Nanobody design against a DUF3558 domain-containing protein

The target is a DUF3558 domain-containing protein from Actinophytocola.

Target sequence: MLSGCSDEGANPTPASEPAEQTSLVIPEVGRPLEVGADACALLDERQRRELGLPGVVRGDGDGTCDLHRDAQRPDESDYLRIVVFAEGGLADQYAQCGTLDCSRWTTDSIDGYPVIRAADELTAKYRGCKIFLGVSDTSVVTFVDVAVGSGAGGEDCARAERAAGMVLVTLG

Starting nanobody, numbered sequentially: QVQLVESGGGLVQAEGSLRLSCLVSGDTFSYFYMGWYRQAPGKQREFVARIGDLGSTKYADSVRGRFTISKDNSKKTLYLQMGSLQPEDTAVYYCRLLSYFDYWGQGTQVTVSS

This is the structural model for those sequences.
Amino acid sequence: MLSGCSDEGANPTPASEPAEQTSLVIPEVGRPLEVGADACALLDERQRRELGLPGVVRGDGDGTCDLHRDAQRPDESDYLRIVVFAEGGLADQYAQCGTLDCSRWTTDSIDGYPVIRAADELTAKYRGCKIFLGVSDTSVVTFVDVAVGSGAGGEDCARAERAAGMVLVTLG
Amino acid sequence: QVQLVESGGGLVQAEGSLRLSCLVSGDTFSYFYMGWYRQAPGKQREFVARIGDLGSTKYADSVRGRFTISKDNSKKTLYLQMGSLQPEDTAVYYCRLLSYFDYWGQGTQVTVSS
């Protein structure tokens, strides 16, 4: 005989979970722009100097470009990371928030193009900024602004948003 | 602190398949993208594939159509499904997690015999 008790188990309530769902309205892109795979081509030398980030560290064909205040001291230099994703637009990206904490995400617009400010625990922990710029129904340009040491910051998103505006000039 | 451990490498015949895994451990699991890179003997490390935190992917031309990158955030694991393997795919494969800092695994050897 199984040392059986009756199986009327009081079923414990599962631990509750997910962060409350947000409902951002993601506008469609009215005038799509084409973006190439080379993220470093999105800002020219003058634009990079205006951002205070003249140093370029190019990724290994992975679609990334890091702009540094001083590329000779990357560990001591704040930077702006630019990443091109050509696998869907902002709405496609937002639809994948089921496993991410997107509760603090907000939307905005830069020169008529939709932007998501993707605040999360990393941006809070590192006083940084991440934004997604929707340039077409199939492409997003992501900007990650990181302040290192005493560098002036990314946390208010001003530098990342200025860079996004410059990218729109490049693409437009 | 974040650590990455690759597994799933080994010896396989040409046209065969392997699935690499990369387990991410540490006090936080947040990233901008994760990716696979490889380094053949005597060559520089090269990009293979990446996947963004929202699931967008990019592949090197040499592997497009043969390799598939994927992730399972609940298991903190990155995958690379490698199909139609050729001897030129022989390399040490490295997992990378790109966050505010770069983290790299120690690598797993893949050897494709003819």
């Amino acid at each position: 005989m199984l040392s059986g008790c009756s199986d009327e188990g009081a079923n414990p309530t599962p631990a509750s979970e997910p962060a409350e769902q947000t409902s951002l309205v993601i506008p469609e892109v009215g005038r799509p722009l084409e973006v190439g795979a080379d993220a470093c081509a999105l800002l020219d030398e003058r634009q990079r100097r205006e951002l205070g980030l003249p140093g370029v560290v190019r990724g290994d064909g992975d679609g990334t470009c890091d702009l540094h205040r001083d590329a000779q001291r990357p560990d001591e230099s704040d930077y702006l990371r630019i990443v091109v994703f050509a696998e869907g637009g902002l709405a496609d990206q937002y639809a994948q928030c089921g496993t991410l904490d997107c509760s603090r995400w907000t939307t905005d617009s830069i020169d008529g193009y939709p932007v998501i400010r993707a605040a999360d625990e990393l941006t809070a922990k590192y006083r940084g900024c991440k934004i997604f710029l929707g340039v077409s129904d199939t492409s997003v340009v992501t900007f990650v602004d990181v302040a290192v040491g005493s560098g002036a910051g990314g946390e208010d998103c001003a530098r990342a948003e200025r860079a996004a505006g410059m990218v729109l000039v490049t693409l437009g | 602190q974040v650590q990455l451990v690759e597994s799933g490498g080994g010896l396989v015949q040409a046209e065969g398949s392997l699935r690499l895994s990369c387990l991410v451990s540490g006090d936080t699991f947040s990233y901008f993208y994760m990716g696979w890179y490889r380094q053949a003997p005597g060559k520089q490390r090269e990009f293979v594939a990446r996947i963004g935190d929202l699931g967008s992917t990019k592949y090197a031309d040499s592997v497009r159509g043969r390799f598939t990158i994927s992730k399972d955030n609940s298991k903190k694991t990155l995958y690379l499904q490698m199909g139609s393997l050729q001897p030129e795919d022989t390399a040490v494969y490295y997992c990378r997690l790109l966050s505010y800092f770069d983290y790299w695994g120690q690598g797993t050897q893949v050897t494709v015999s003819s």

Every structure and binding outcome described here is a computed prediction, not a measurement.

Round 1. F32Y and Y33L alter CDR1, where Phe32 rests against the target's Lys130 and Val144, and Tyr33 touches its Thr64 and hydrogen-bonds to its Asp62. The pair is predicted to bind better and becomes the template. Tyr32 keeps the old contacts and adds Val83, while Leu33 turns to Phe85. Covering these nonpolar strand residues may outweigh the lost hydrogen bond, though neither change is tested alone.

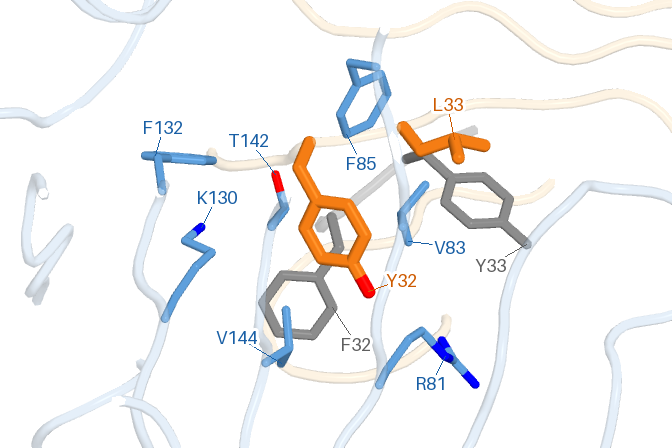
F32Y and Y33L near target Val83, Phe85, Lys130 and Val144, with old side chains gray, new ones orange and target residues blue. Each close-up shows one of several predicted models, with close polar atoms joined by dashes; the text follows the consensus of the predictions, so the two can differ.

Round 2. L54I in CDR2 comes with R96L and Y100I in CDR3. Leu54 touches target Asp92 and Gln93, Arg96 forms a salt bridge with Asp62 while lying near Arg81, and Tyr100 covers Leu122, Tyr126, Gly128, Val144 and Val146. Predicted binding is much weaker. Ile54 retains only Gln93, Leu96 has no stable partner, and Ile100 misses Gly128 and Val144. Losing both the charge pair and the broad ring probably contributes.

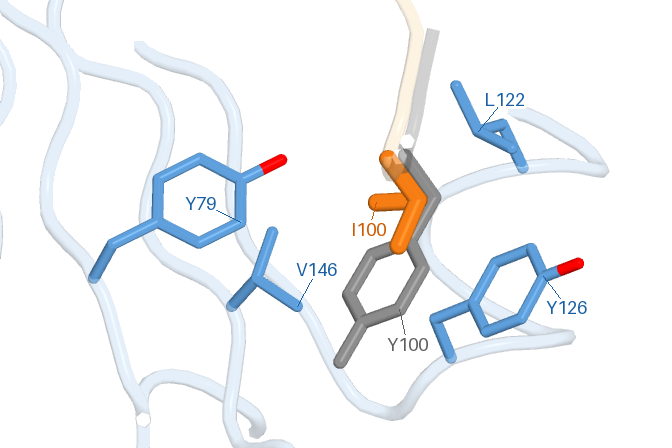
Y100I with target Tyr79, Leu122, Tyr126 and Val146, the old binder overlaid on the new pose.

Round 3. Y32I, L33R and G55D replace Tyr32, lying on target Val83, Lys130 and Val144; Leu33, on Phe85; and CDR2's Gly55, which grazes Glu87. The variant ranks far lower. Ile32 finds nonpolar partners and Arg33 hydrogen-bonds to the backbone of Asp62 and Val84, but Asp55 holds nothing. The binder's Tyr37, Phe47 and Lys58 lose contacts with Asp62, suggesting that the arginine disturbs an already occupied site.

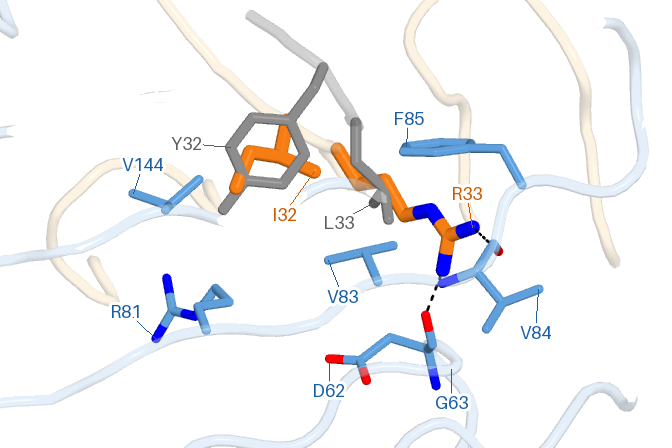
Y32I and L33R with target Asp62, Arg81, Val83, Val84, Phe85 and Val144.

Round 4. Y31W in CDR1 joins G52N and L54F in CDR2. Tyr31 only brushes target Leu100 and Lys130, Gly52 brushes Phe85, and Leu54 touches Asp92 and Gln93. The calculation favors this set, and it becomes the template. Trp31 reaches Asp101, Trp105 and Asp120, and its backbone hydrogen-bonds to Lys130. Asn52 meets Phe85 and hydrogen-bonds to Gln93. Phe54 settles among Phe85, Gln93, Tyr94, Trp105 and Phe132. All three plausibly fill underused space, with Phe54 well matched to its aromatic neighbors.

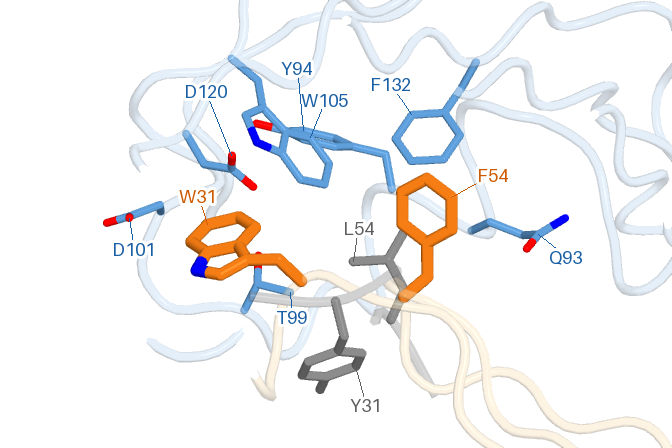
L54F and Y31W with target Gln93, Tyr94, Asp101, Trp105, Asp120 and Phe132, the old binder overlaid on the new pose.

Round 5. R50K, F54Y and K58I all fall in CDR2. Arg50 hydrogen-bonds to the backbone of target Asp62 and Val84, touches Phe85 and pairs with Glu87. Phe54 occupies the aromatic pocket, and Lys58 skims Glu87. The combination is predicted to bind much worse. The binder shifts, Lys50 keeps only the Asp62 bond, and Tyr54 leaves the aromatics for Gln93 and Gln96. Ile58 still skims Glu87. The pocket may lack room for a hydroxyl, and lysine may replace arginine poorly.

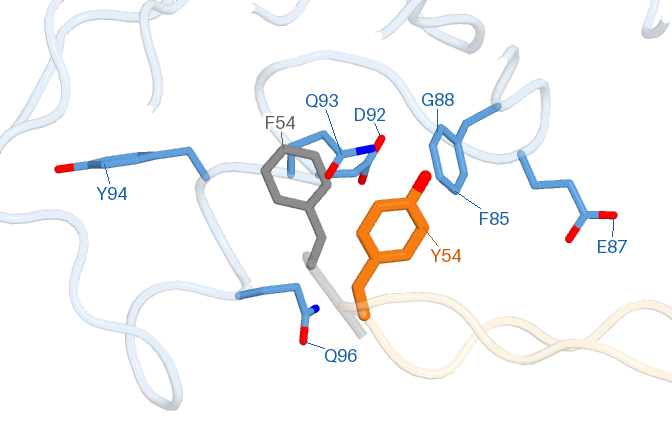
F54Y with target Phe85, Glu87, Asp92, Gln93, Tyr94 and Gln96.

Round 6. D27Q removes a CDR1 salt bridge to target Lys125, L33M replaces the leucine on Val83 and Phe85, and F54V replaces the ring beside Trp105 and Phe132. Together they are predicted to be very harmful. The calculation cannot place the binder reliably, so there are no new contacts to interpret. Valine may be too small for the pocket, but its share of the loss is unknown.

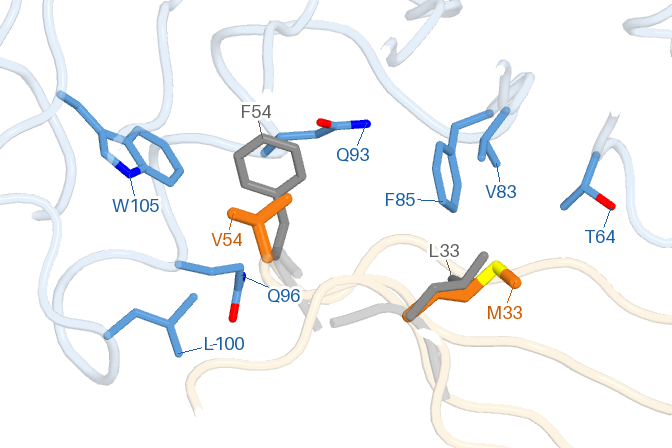
F54V and L33M with target Thr64, Val83, Phe85, Gln93, Leu100 and Trp105.

Round 7. D27S and Y32L change Asp27, paired with target Lys125, and Tyr32, which in this template leans on Leu122. This design ranks lower. Ser27 makes only glancing contact with Glu121 and Lys125, while Leu32 spreads across Arg81, Val83, Phe85, Thr142 and Val144. That wider contact apparently fails to offset the lost salt bridge or the lost tyrosine ring.

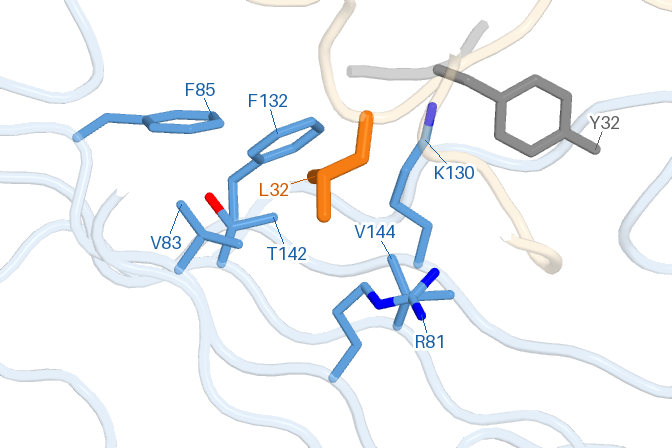
Y32L with target Arg81, Val83, Phe85, Thr142 and Val144.

Round 8. Y32S replaces the same tyrosine on target Leu122, and L98I alters a CDR3 leucine that hardly reaches Asp62 and Arg81. Predicted binding is weaker. Ile98 now rests against Arg81, but Ser32 merely grazes Lys130, and the binder's Phe54 loses Phe85. Serine probably leaves too much of the surface uncovered.

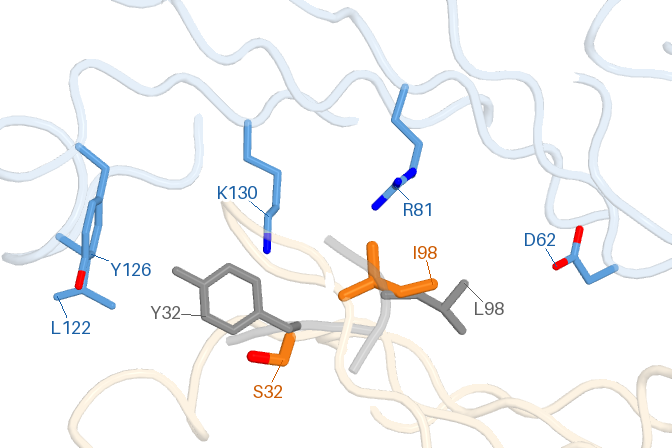
Y32S and L98I with target Asp62, Arg81, Leu122, Tyr126 and Lys130.

Round 9. D53Y, S56F and L98F put rings into CDR2 and CDR3. Asp53 forms a salt bridge with target Lys130 and touches Phe132, Ser56 touches Glu87, and Leu98 skims Asp62 and Arg81. The changes are predicted to be helpful and enter the template. Tyr53 lies against Leu100 and Trp105 and hydrogen-bonds to the Asp101 backbone. Phe56 covers Glu87, Gly88, Asp92 and Gln93, and Phe98 meets Arg81. The added burial seems to outweigh losing the salt bridges from the binder's positions 27 and 53, though no single ring can take the credit.

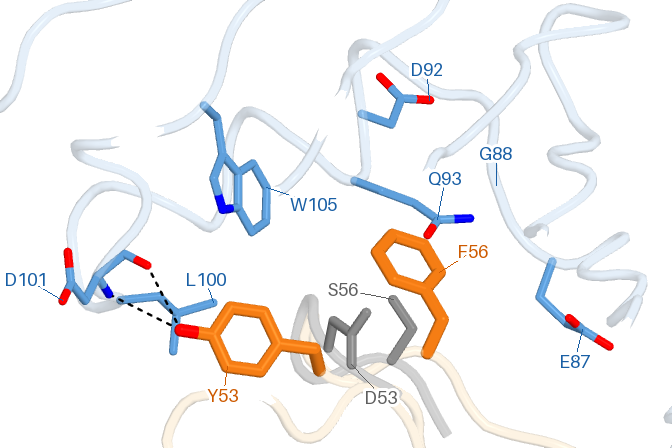
D53Y and S56F with target Glu87, Gly88, Asp92, Gln93, Leu100, Asp101 and Trp105.

Round 10. F29L, S30P and L33E rework CDR1. Phe29 brushes target Leu122, Ser30 touches it and makes a backbone hydrogen bond to Lys130, and Leu33 sits on Phe85. The calculation disfavors the variant. Leu29 gains Asp120, Glu121 and Leu122, but Pro30 and Glu33 have no lasting contacts, and the binder's Tyr32 loses Arg81, Lys130 and Val144. Proline may reshape the loop, and a carboxylate is a poor partner for Phe85.

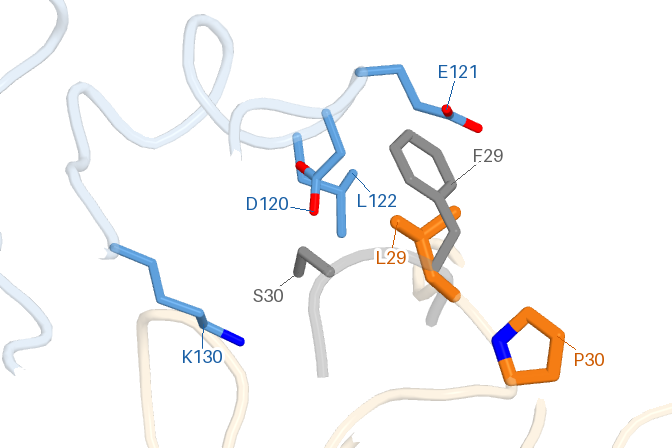
F29L and S30P with target Asp120, Glu121, Leu122 and Lys130.

Round 11. Y100W, F101H and D102G change adjacent CDR3 residues. Tyr100 fills the patch from target Leu122 to Val146, hydrogen-bonding to Thr123 and, through its backbone, to Tyr79. Phe101 touches Tyr126, and Asp102 pairs with Arg81. The result is predicted to bind far worse. The binder moves, with Trp100 lying on Tyr79, Tyr126, Val146 and Val148 without those hydrogen bonds. His101 only grazes Asp75, and Gly102 is disengaged. Tryptophan may not fit the tyrosine's site, and the lost salt bridge could add to the cost.

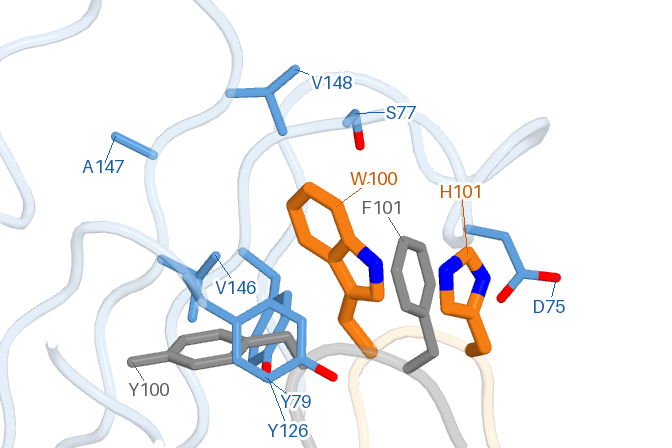
Y100W and F101H with target Asp75, Tyr79, Tyr126, Val146 and Val148, the old binder overlaid on the new pose.

Round 12. L33Y, N52L and Y100R replace Leu33 on target Phe85, Asn52 with its hydrogen bond to Gln93, and Tyr100 in the patch around Tyr126 and Val144. The design ranks far lower, and its placement is too uncertain to read contacts from. Leucine cannot make asparagine's side-chain bond and arginine brings charge to a largely nonpolar site, so either could contribute.

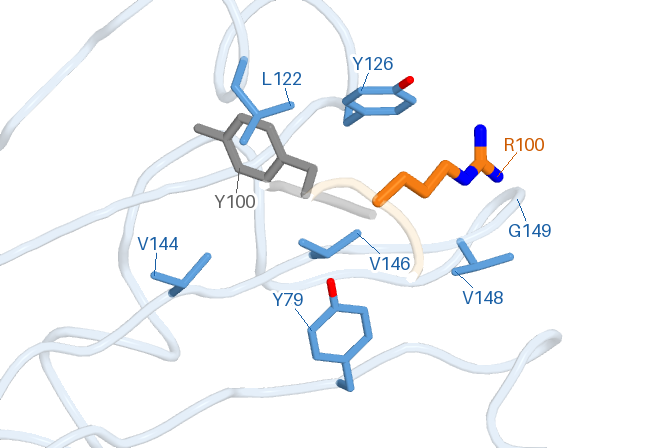
Y100R with target Tyr79, Leu122, Tyr126, Val144 and Val146.

Round 13. F29L, R50K and N52S alter Phe29, at the edge of target Leu122; Arg50, bonded to the Asp62 and Val84 backbone; and Asn52, bonded to Gln93. Predicted binding is much weaker. Lys50 reproduces the arginine's contacts, Ser52 keeps Phe85 but loses Gln93, and Leu29 has no stable partner. The binder's Tyr32 also loses Arg81, Lys130 and Val144. These losses may matter, but they do not clearly explain so large a drop.

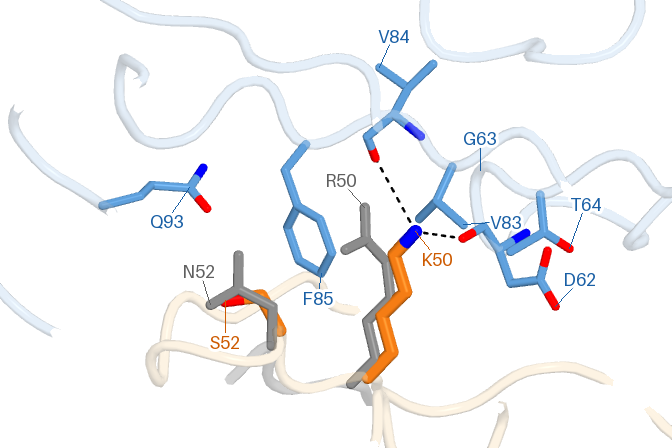
R50K and N52S with target Asp62, Val83, Val84, Phe85 and Gln93.

Round 14. F54H changes the ring enclosed by target Gln93, Gln96, Cys97, Trp105 and Phe132, and D102E lengthens the acid paired with Arg81. The pair is strongly disfavored by the calculation, which finds no dependable binding arrangement. Histidine may be too polar for the pocket, or glutamate may misplace the charge.

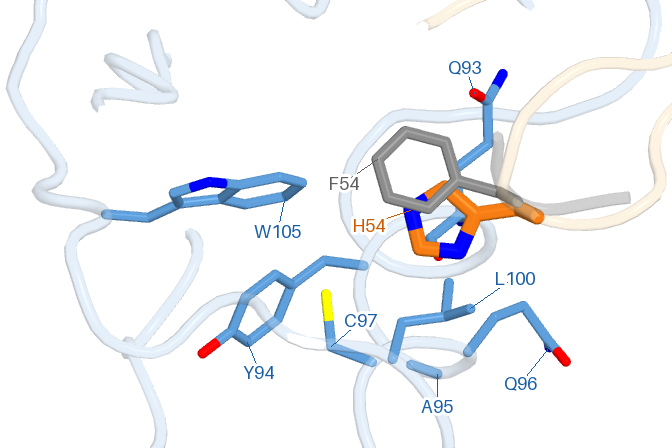
F54H with target Gln93, Tyr94, Gln96, Cys97 and Trp105, the variant overlaid on the earlier design's pose.

Round 15. Y32D, F54L and F101Y replace Tyr32, which hydrogen-bonds to target Arg81 and touches Lys130 and Val144; Phe54, in its pocket; and Phe101, on Tyr126. The set is predicted to be very harmful. Asp32 gains a salt bridge with Lys130 but gives up Arg81 and Val144. Leu54 stays in the pocket, and Tyr101 loses Tyr126. The new charge pair appears not to compensate for the lost aromatic contacts.

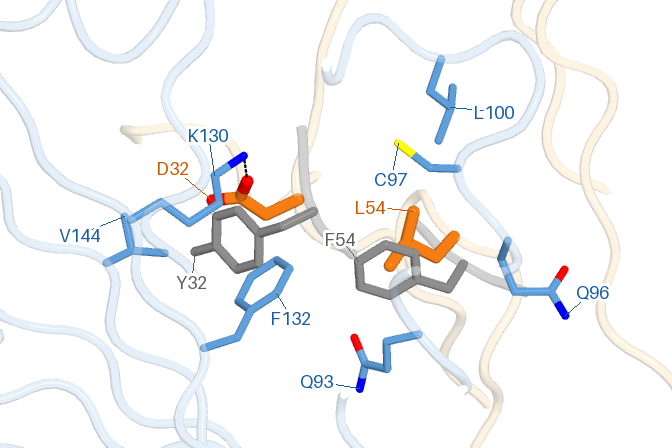
F54L and Y32D with target Gln93, Gln96, Leu100, Lys130, Phe132 and Val144.

Round 16. N52K and Y100N change Asn52, beside target Phe85 and Gln93, and Tyr100, which spans Leu122, Thr123, Tyr126, Gly128, Val144 and Val146. The variant ranks far lower, with no trustworthy model of the complex. Asparagine is probably too small and polar for the tyrosine's site, and lysine may be too long for position 52.

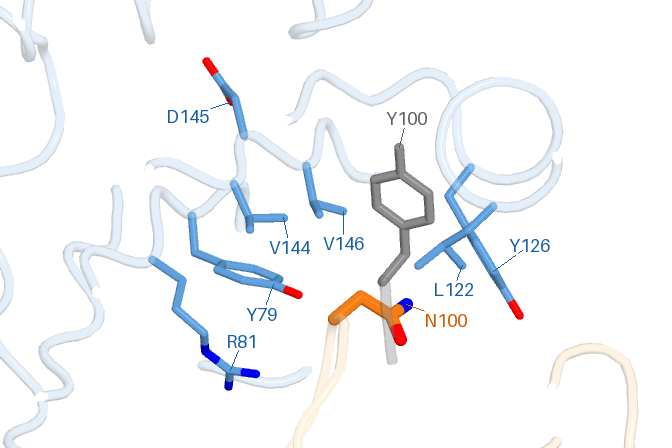
Y100N with target Tyr79, Leu122, Tyr126, Val144 and Val146.

The best design is the template from round 9, carrying Y31W, F32Y, Y33L, G52N, D53Y, L54F, S56F and L98F. It is predicted to bind far better than the starting nanobody, with a confidently modelled interface.

Final sequence: QVQLVESGGGLVQAEGSLRLSCLVSGDTFSWYLMGWYRQAPGKQREFVARINYFGFTKYADSVRGRFTISKDNSKKTLYLQMGSLQPEDTAVYYCRLFSYFDYWGQGTQVTVSS

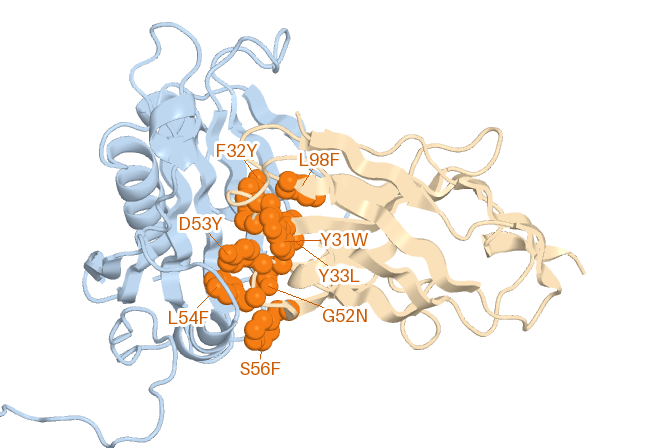
The final complex, with the target pale blue, the binder pale orange and side chains that differ from the start as orange spheres.

The predictions favor aromatic side chains at two main sites on this target. Binder Phe54 fills the pocket by target Trp105 and Phe132, flanked by Tyr53 and Phe56. Binder Tyr100 covers the patch around target Leu122, Tyr126, Val144 and Val146, with Phe101 alongside. Between them, the favored design has Tyr32 against target Arg81, Lys130 and Val144, nonpolar Leu33 on Phe85, and Phe98 on Arg81. Trp31 is carried along but has no clear contact in the final model.

The favored polar contacts are binder Arg50 to the backbone of target Asp62 and Val84, Asn52 to Gln93, Arg96 to Asp62, and Asp102 to Arg81. The framework's Tyr37, Arg45 and Phe47 hold the target loop from Asp60 to Asp62.

The calculations argue against replacing Phe54 or Tyr100, even with other rings, and against shrinking Tyr32, putting a charge at position 33, or swapping Arg50 for lysine. Every round combines changes, so these preferences are inferred from patterns rather than established for single residues.